Side-chain replacements in an antibody Fv modelled against a TusA family sulfurtransferase

The starting design is an antibody Fv, with a heavy chain (HC) and a light chain (LC), positioned against a TusA family sulfurtransferase from Bacillota. All structures and binding effects here are computed, and only experiments could confirm them.

Target: MSKKIDCLGDFCPIPLLKAEQEYKKIKNGEKFTIITDLSCATSNIRSAFKDEKCIIEDEEEMPGIWKITIKKL

Starting design: VH: EVQLQQPGPVLVKPGASVRMSCKASGYTFTDGSINWVKQSHGKSLEWIGIISPGFGIAKYNQKFKGKATLTVDTSSSTAYMELNSLTSEDSAVYYCTRLSLDDETGRVKSYWGQGTSVTVSS VL: DVVLTQTPLSLPVNIGDQASISCKSTKSLLHNDGKSYLDWYLQKPGQSPQLLIYLASNRASGVPDRFSGSGSGTDFTLKISRVEAEDLGVYYCFQNLRSKTFGSGTKLEIK

Numbering is sequential along each chain. HC CDR-H2 lies against target F11 and the helix bearing I14, L17 and K18, while CDR-H3 covers target L8, I35, M62 and I65. The LC meets target S39, E60 and the stretch from P63 to I65. Each mutant is built on the working design, the best so far, and is discarded unless it improves on it.

1. The first mutant changes G to Y at HC position 106, where the CDR-H3 glycine grazes target M62. The predicted outcome is a loss. No reliable binding arrangement emerges, perhaps because the loop needs glycine's flexibility or lacks room for a ring.

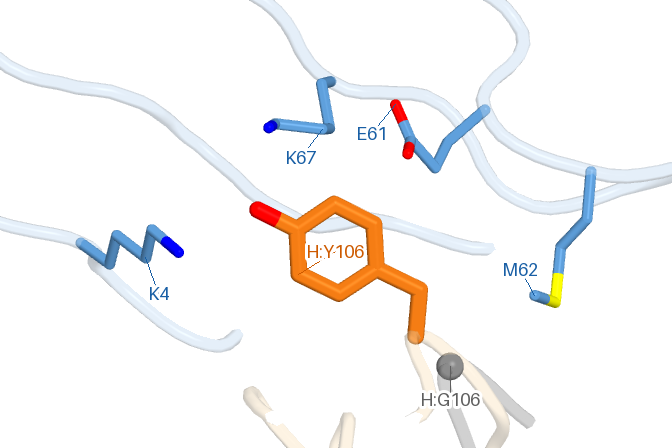
HC G106Y near target E61 and M62, with the old side chain gray, the new one orange and target residues blue. Each close-up shows one of several predicted models, with close polar atoms joined by dashes; a bond that most other predictions lack is treated as absent in the text.

2. V to Y at HC position 108 replaces a CDR-H3 valine resting on target I65. If it is introduced, binding is predicted to weaken, though with some doubt. The placement is uncertain, and tyrosine may be too large for this nonpolar spot.

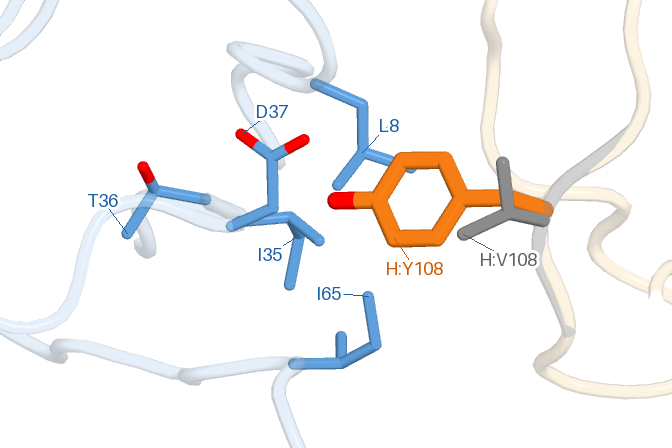
HC V108Y overlaid on the earlier pose, with target L8, I35 and I65.

3. T to D at HC position 30 accompanies S to D at HC position 52. The threonine brushes target K18, and the serine lies against target I14. With both, predicted affinity stays about where it was, so neither is kept. HC D30 remains peripheral. HC D52 retains the I14 contact and forms a salt bridge with target K18, but nearby target D10 may repel it enough to cancel the benefit.

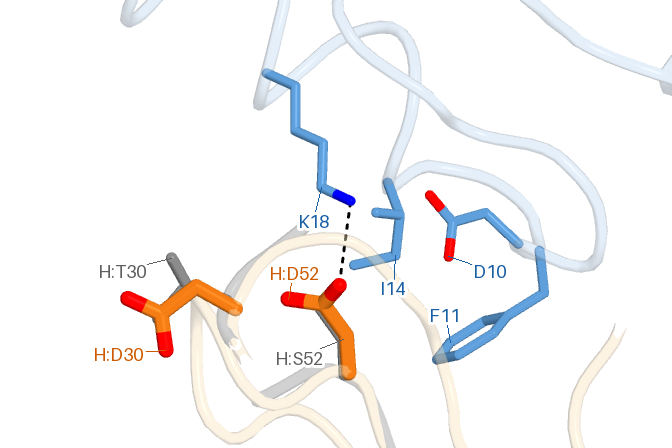
HC T30D and S52D with target D10, F11, I14 and K18.

4. R to Q at HC position 98 alters a CDR-H3 residue just within reach of target D6. Against the working design, the computed result is a loss. The complex is poorly defined, plausibly because glutamine lacks the positive charge that complements the aspartate.

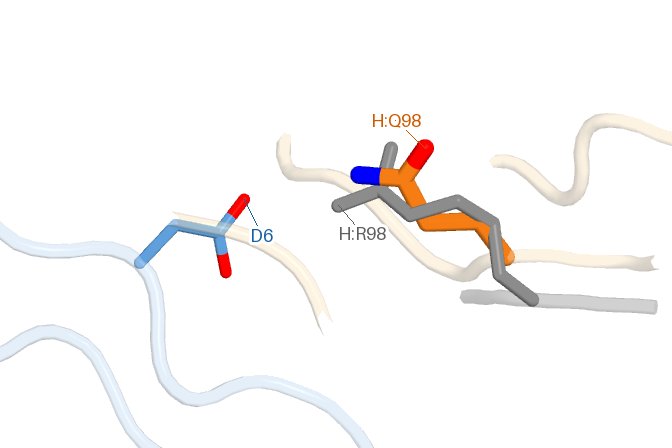
HC R98Q beside target D6.

5. S to T at HC position 33 modifies a CDR-H1 serine hydrogen-bonded to target D10. Binding is expected to weaken, and the model finds no settled position. Threonine keeps the hydroxyl, so its extra methyl may crowd the site or misdirect the bond.

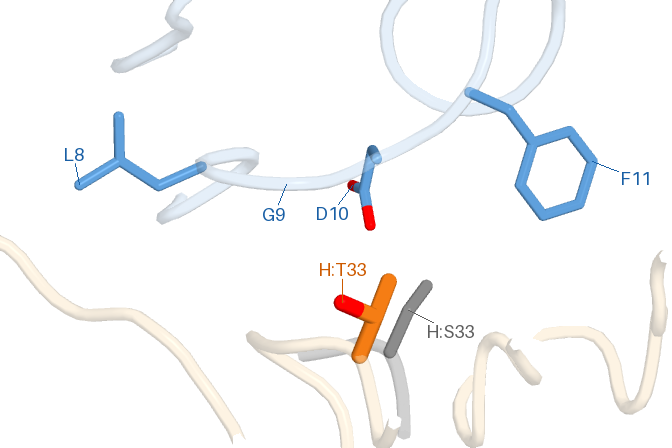
HC S33T with target L8, G9, D10 and F11.

6. G to R at HC position 32 adds a side chain where CDR-H1 skims target K18. Predicted affinity falls, and docking becomes unreliable. Both bulk and a positive charge near the lysine could be responsible.

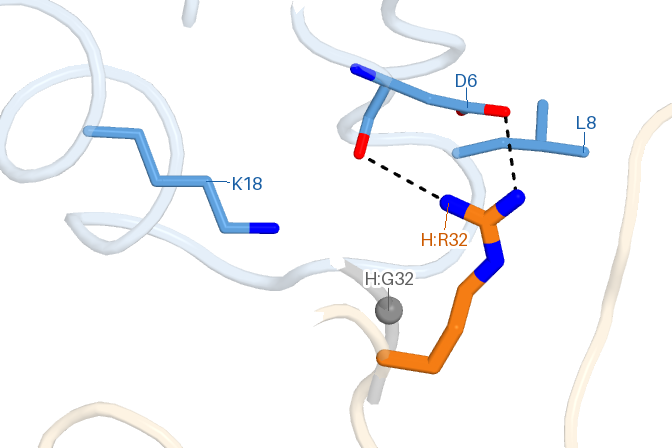
HC G32R with target D6, L8 and K18.

7. L to G at HC position 101 removes the CDR-H3 side chain lying against target L8 and I35. The modelled outcome is a loss, with no dependable fit. Glycine presumably leaves this hydrophobic patch uncovered and loosens the loop.

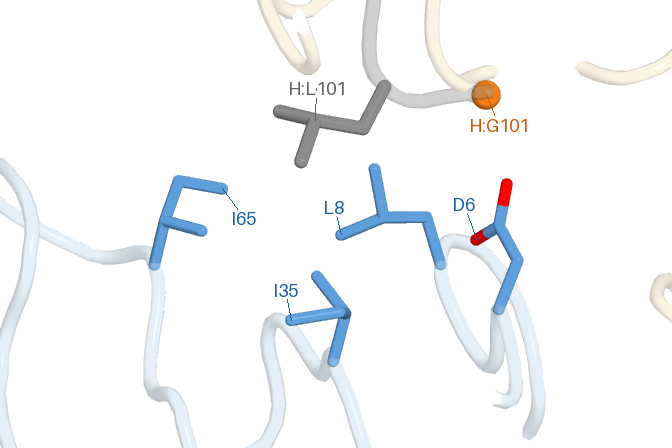
HC L101G overlaid on the earlier pose, with target D6, L8, I35 and I65.

8. S to I at HC position 52 changes the serine adjoining target I14. Binding is predicted to weaken, and the orientation is left unresolved. Since aspartate is tolerated here in mutant 3, the site may prefer a short polar group to a branched hydrocarbon.

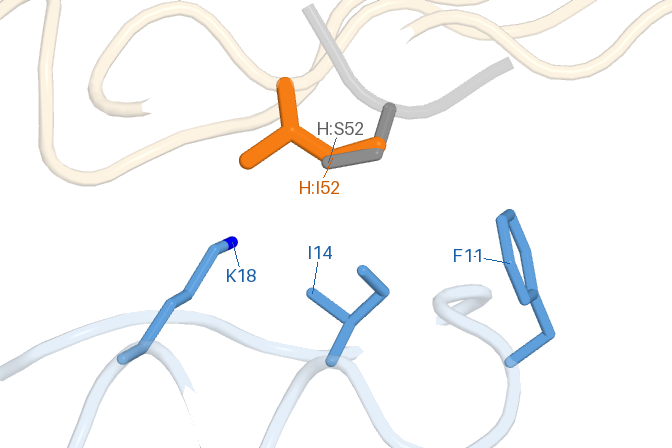
HC S52I with target F11, I14 and K18.

9. F to Y at HC position 55 is paired with H to Y at LC position 31. The phenylalanine covers target I14, L17 and K18, while the CDR-L1 histidine scarcely reaches target S39. Predicted affinity rises sharply, and this mutant becomes the working design. HC Y55 lies along target K18, Q21 and E22, hydrogen-bonding to E22 and making a backbone hydrogen bond with Q21. LC Y31 settles against target C40. The interface also shifts: HC I57 and K59 take up target L17 and I14, and HC S33 bonds to K18, while HC D31, S52 and S100 give up their earlier contacts. A hydroxyl-bearing ring plausibly suits the polar part of the helix, but the gain cannot be assigned to either replacement alone.

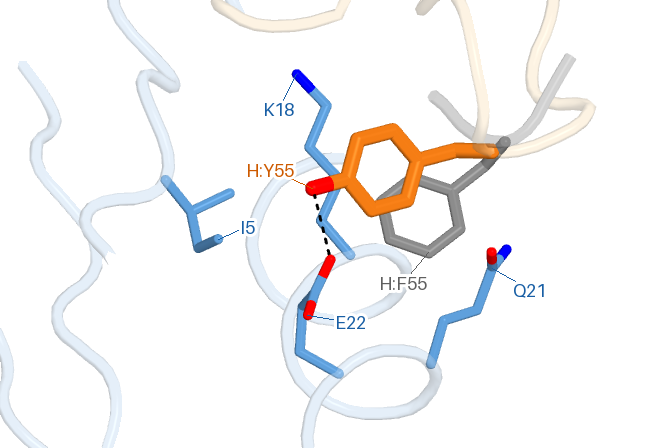
HC F55Y with target K18, Q21 and E22, the old binder overlaid on the new pose.

10. S to R at HC position 52 replaces a serine now only loosely touching target D10, I14 and K18. The predicted outcome is a large loss, without a credible complex. Arginine is probably too long for this gap and may be repelled by target K18.

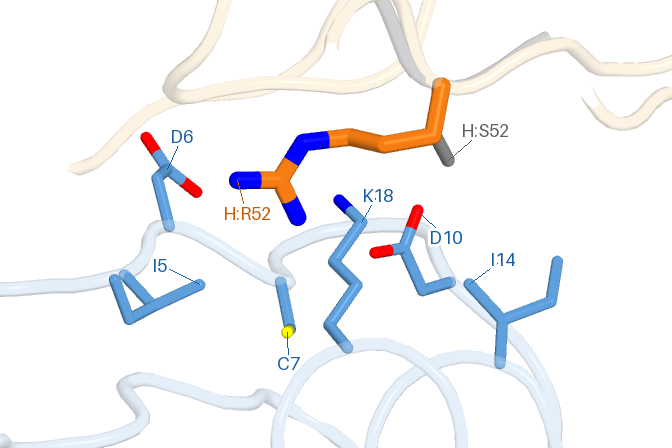
HC S52R overlaid on the earlier pose, with target D6, D10, I14 and K18.

11. G to N at HC position 54 comes with N to I at LC position 96. The glycine grazes target Q21, and the CDR-L3 asparagine borders target F11 and L38. Binding is expected to weaken greatly, and no firm placement results. Such slight contacts do not explain this, although either replacement could distort its loop.

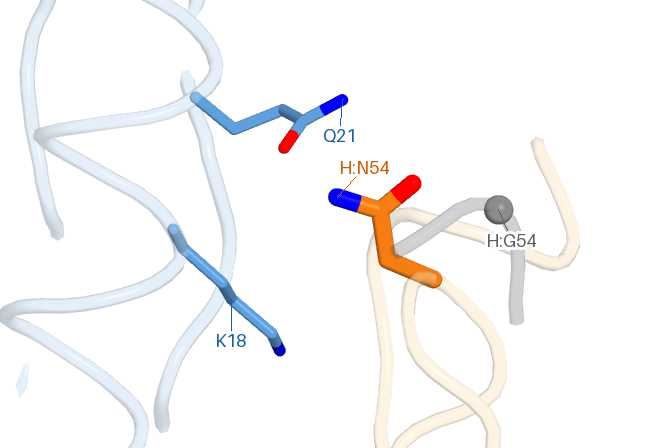
HC G54N near target K18 and Q21.

12. Y to G at HC position 55 removes the ring lying along target K18, Q21 and E22. Computed affinity falls steeply, and the fit becomes uncertain. This suggests that the side chain anchors CDR-H2, though it does not separate tyrosine from phenylalanine.

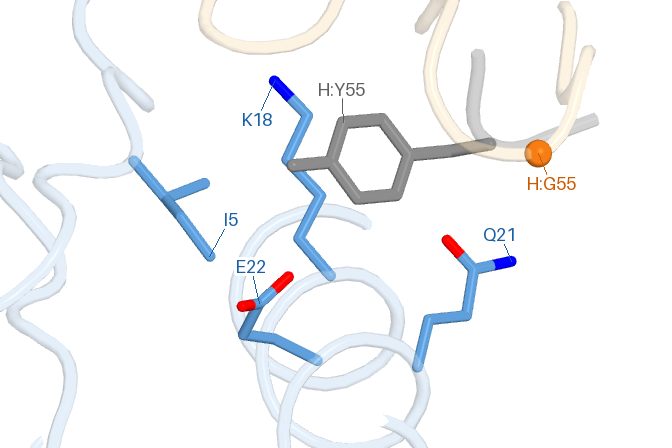
HC Y55G with target K18, Q21 and E22.

13. K to L at LC position 35 is combined with K to R at LC position 100. The first lysine forms a salt bridge with target E60 and leans on W66; the second bonds to the backbone of target G9 and touches F11. The modelled result is a large loss, with no trustworthy arrangement. Leucine cannot pair with glutamate, and arginine may fit the loop poorly, but their effects are not separated.

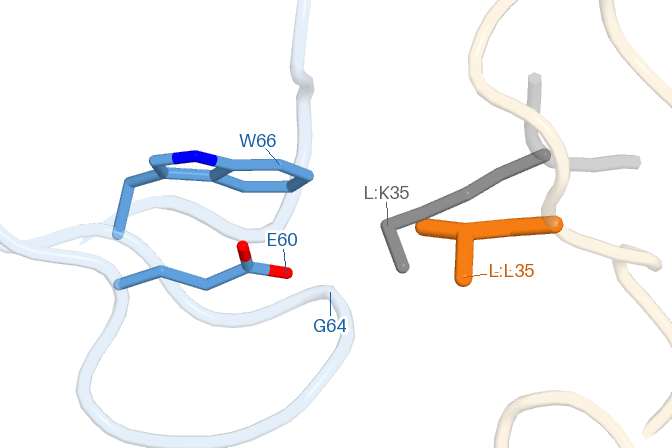
LC K35L with target E60, G64 and W66.

14. S to D at HC position 52 is joined by L to Q at HC position 99. The serine sits loosely among target D10, I14 and K18, and the leucine contacts target L8. Binding is predicted to weaken greatly, and the complex is ill defined. The earlier tolerance of aspartate points toward the polar glutamine beside target L8, but the interface has since shifted, so either could contribute.

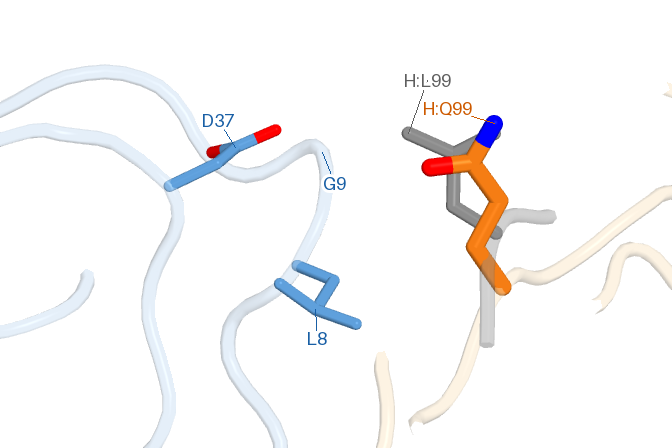
HC L99Q with target L8, G9 and D37.

15. V to P at HC position 108 replaces a valine that now only brushes target I65. Predicted affinity rises, and the proline is carried forward. It nestles against target L8 and I65. Elsewhere, HC R107 meets target M62, HC I50 meets D10, and LC Y54 bonds to the P63 backbone. Unlike tyrosine, the compact ring probably fits the patch, and it may also stiffen CDR-H3.

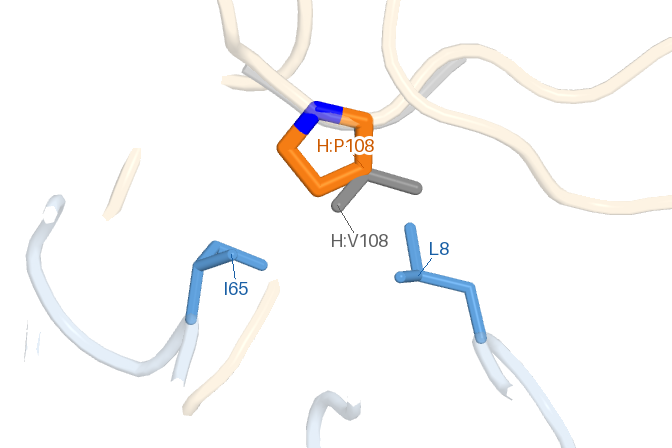
HC V108P with target L8 and I65.

16. L to S at HC position 101 changes a leucine now touching target L8, I35 and I65. The computed outcome is a large loss, and no convincing fit remains. Like glycine, serine seems to offer too little nonpolar surface.

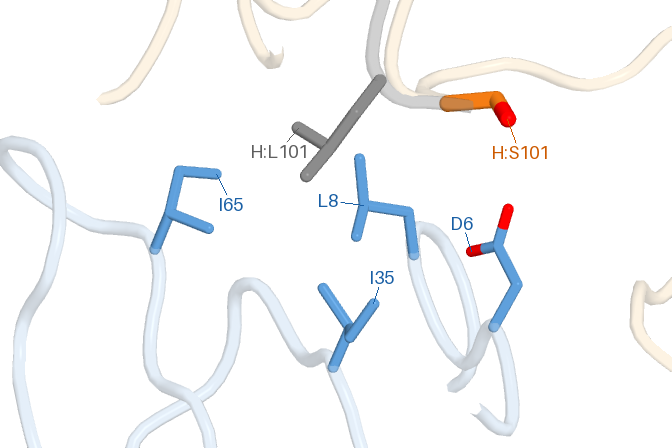
HC L101S overlaid on the earlier pose, with target D6, L8, I35 and I65.

17. L to I at LC position 55 reshapes the CDR-L2 residue over target G64. Binding is expected to improve, and the mutant becomes the working design. Isoleucine keeps that contact, and neighboring LC Y54 now also reaches G64. Branching nearer the backbone may give a closer fit against the glycine-containing turn.

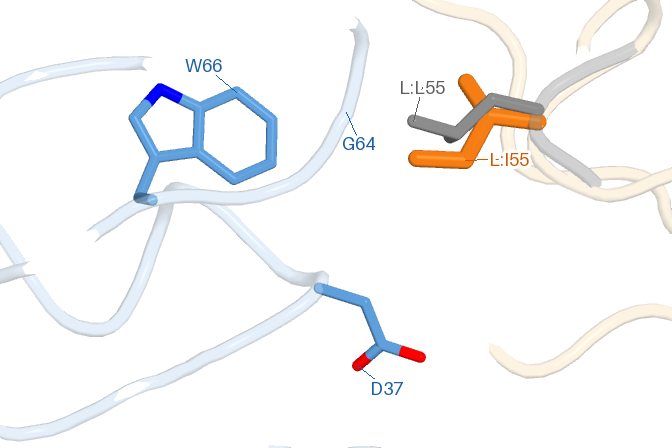
LC L55I with target D37, G64 and W66.

18. A to N at LC position 56 accompanies R to M at LC position 98, in CDR-L2 and CDR-L3 respectively. Neither original residue contacts the target consistently. Predicted affinity rises, and both replacements are kept. The new residues also lack steady contacts, so the interface does not explain the gain.

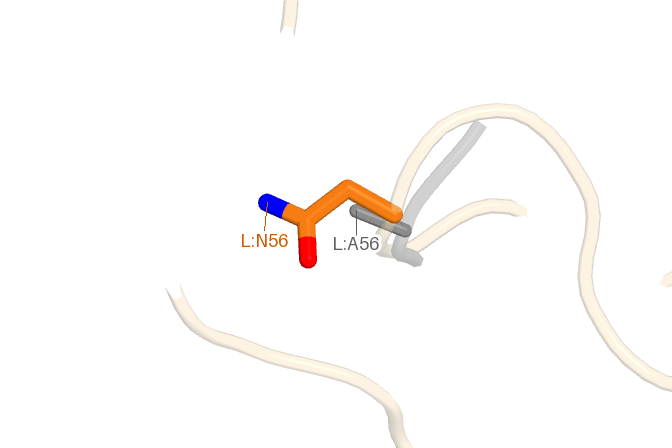
LC A56N, with no target residue close enough to draw.

Mutant 18 is the best overall, with a confidently modelled interface and far better predicted binding than the start. It carries HC Y55 and P108 together with LC Y31, I55, N56 and M98.

Final design: VH: EVQLQQPGPVLVKPGASVRMSCKASGYTFTDGSINWVKQSHGKSLEWIGIISPGYGIAKYNQKFKGKATLTVDTSSSTAYMELNSLTSEDSAVYYCTRLSLDDETGRPKSYWGQGTSVTVSS VL: DVVLTQTPLSLPVNIGDQASISCKSTKSLLYNDGKSYLDWYLQKPGQSPQLLIYINSNRASGVPDRFSGSGSGTDFTLKISRVEAEDLGVYYCFQNLMSKTFGSGTKLEIK

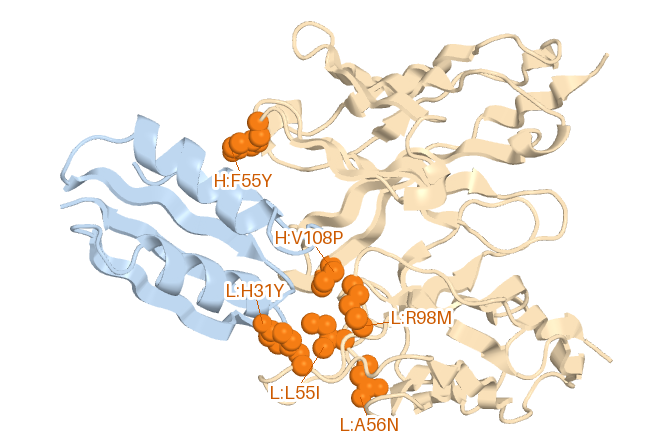
The whole final complex, with the target pale blue, the binder pale orange and side chains differing from the start as orange spheres.

The predictions favor nonpolar cover for the target patch around L8 and I65, supplied by leucines at HC 99 and 101 and a compact proline at HC 108. Along the target helix they favor an aromatic side chain at HC 55, where tyrosine also bonds to E22, with HC I50 and I57 covering target I14 and L17. On the LC, the favored design places tyrosine 31 against target C40 and isoleucine 55 against target G64.

Polar partners complete the modelled interface. Serines at HC 33 and 52 bond to target K18, the former also to D10. HC R98 pairs with target D6, LC K35 with target E60, and LC K100 with the target G9 backbone. The predictions argue against bulky residues at HC 32, 52 and 106, and probably 108, and against even an added methyl at HC 33. They also disfavor stripping the side chain at HC 55 or 101, or removing the positive charge that faces target D6.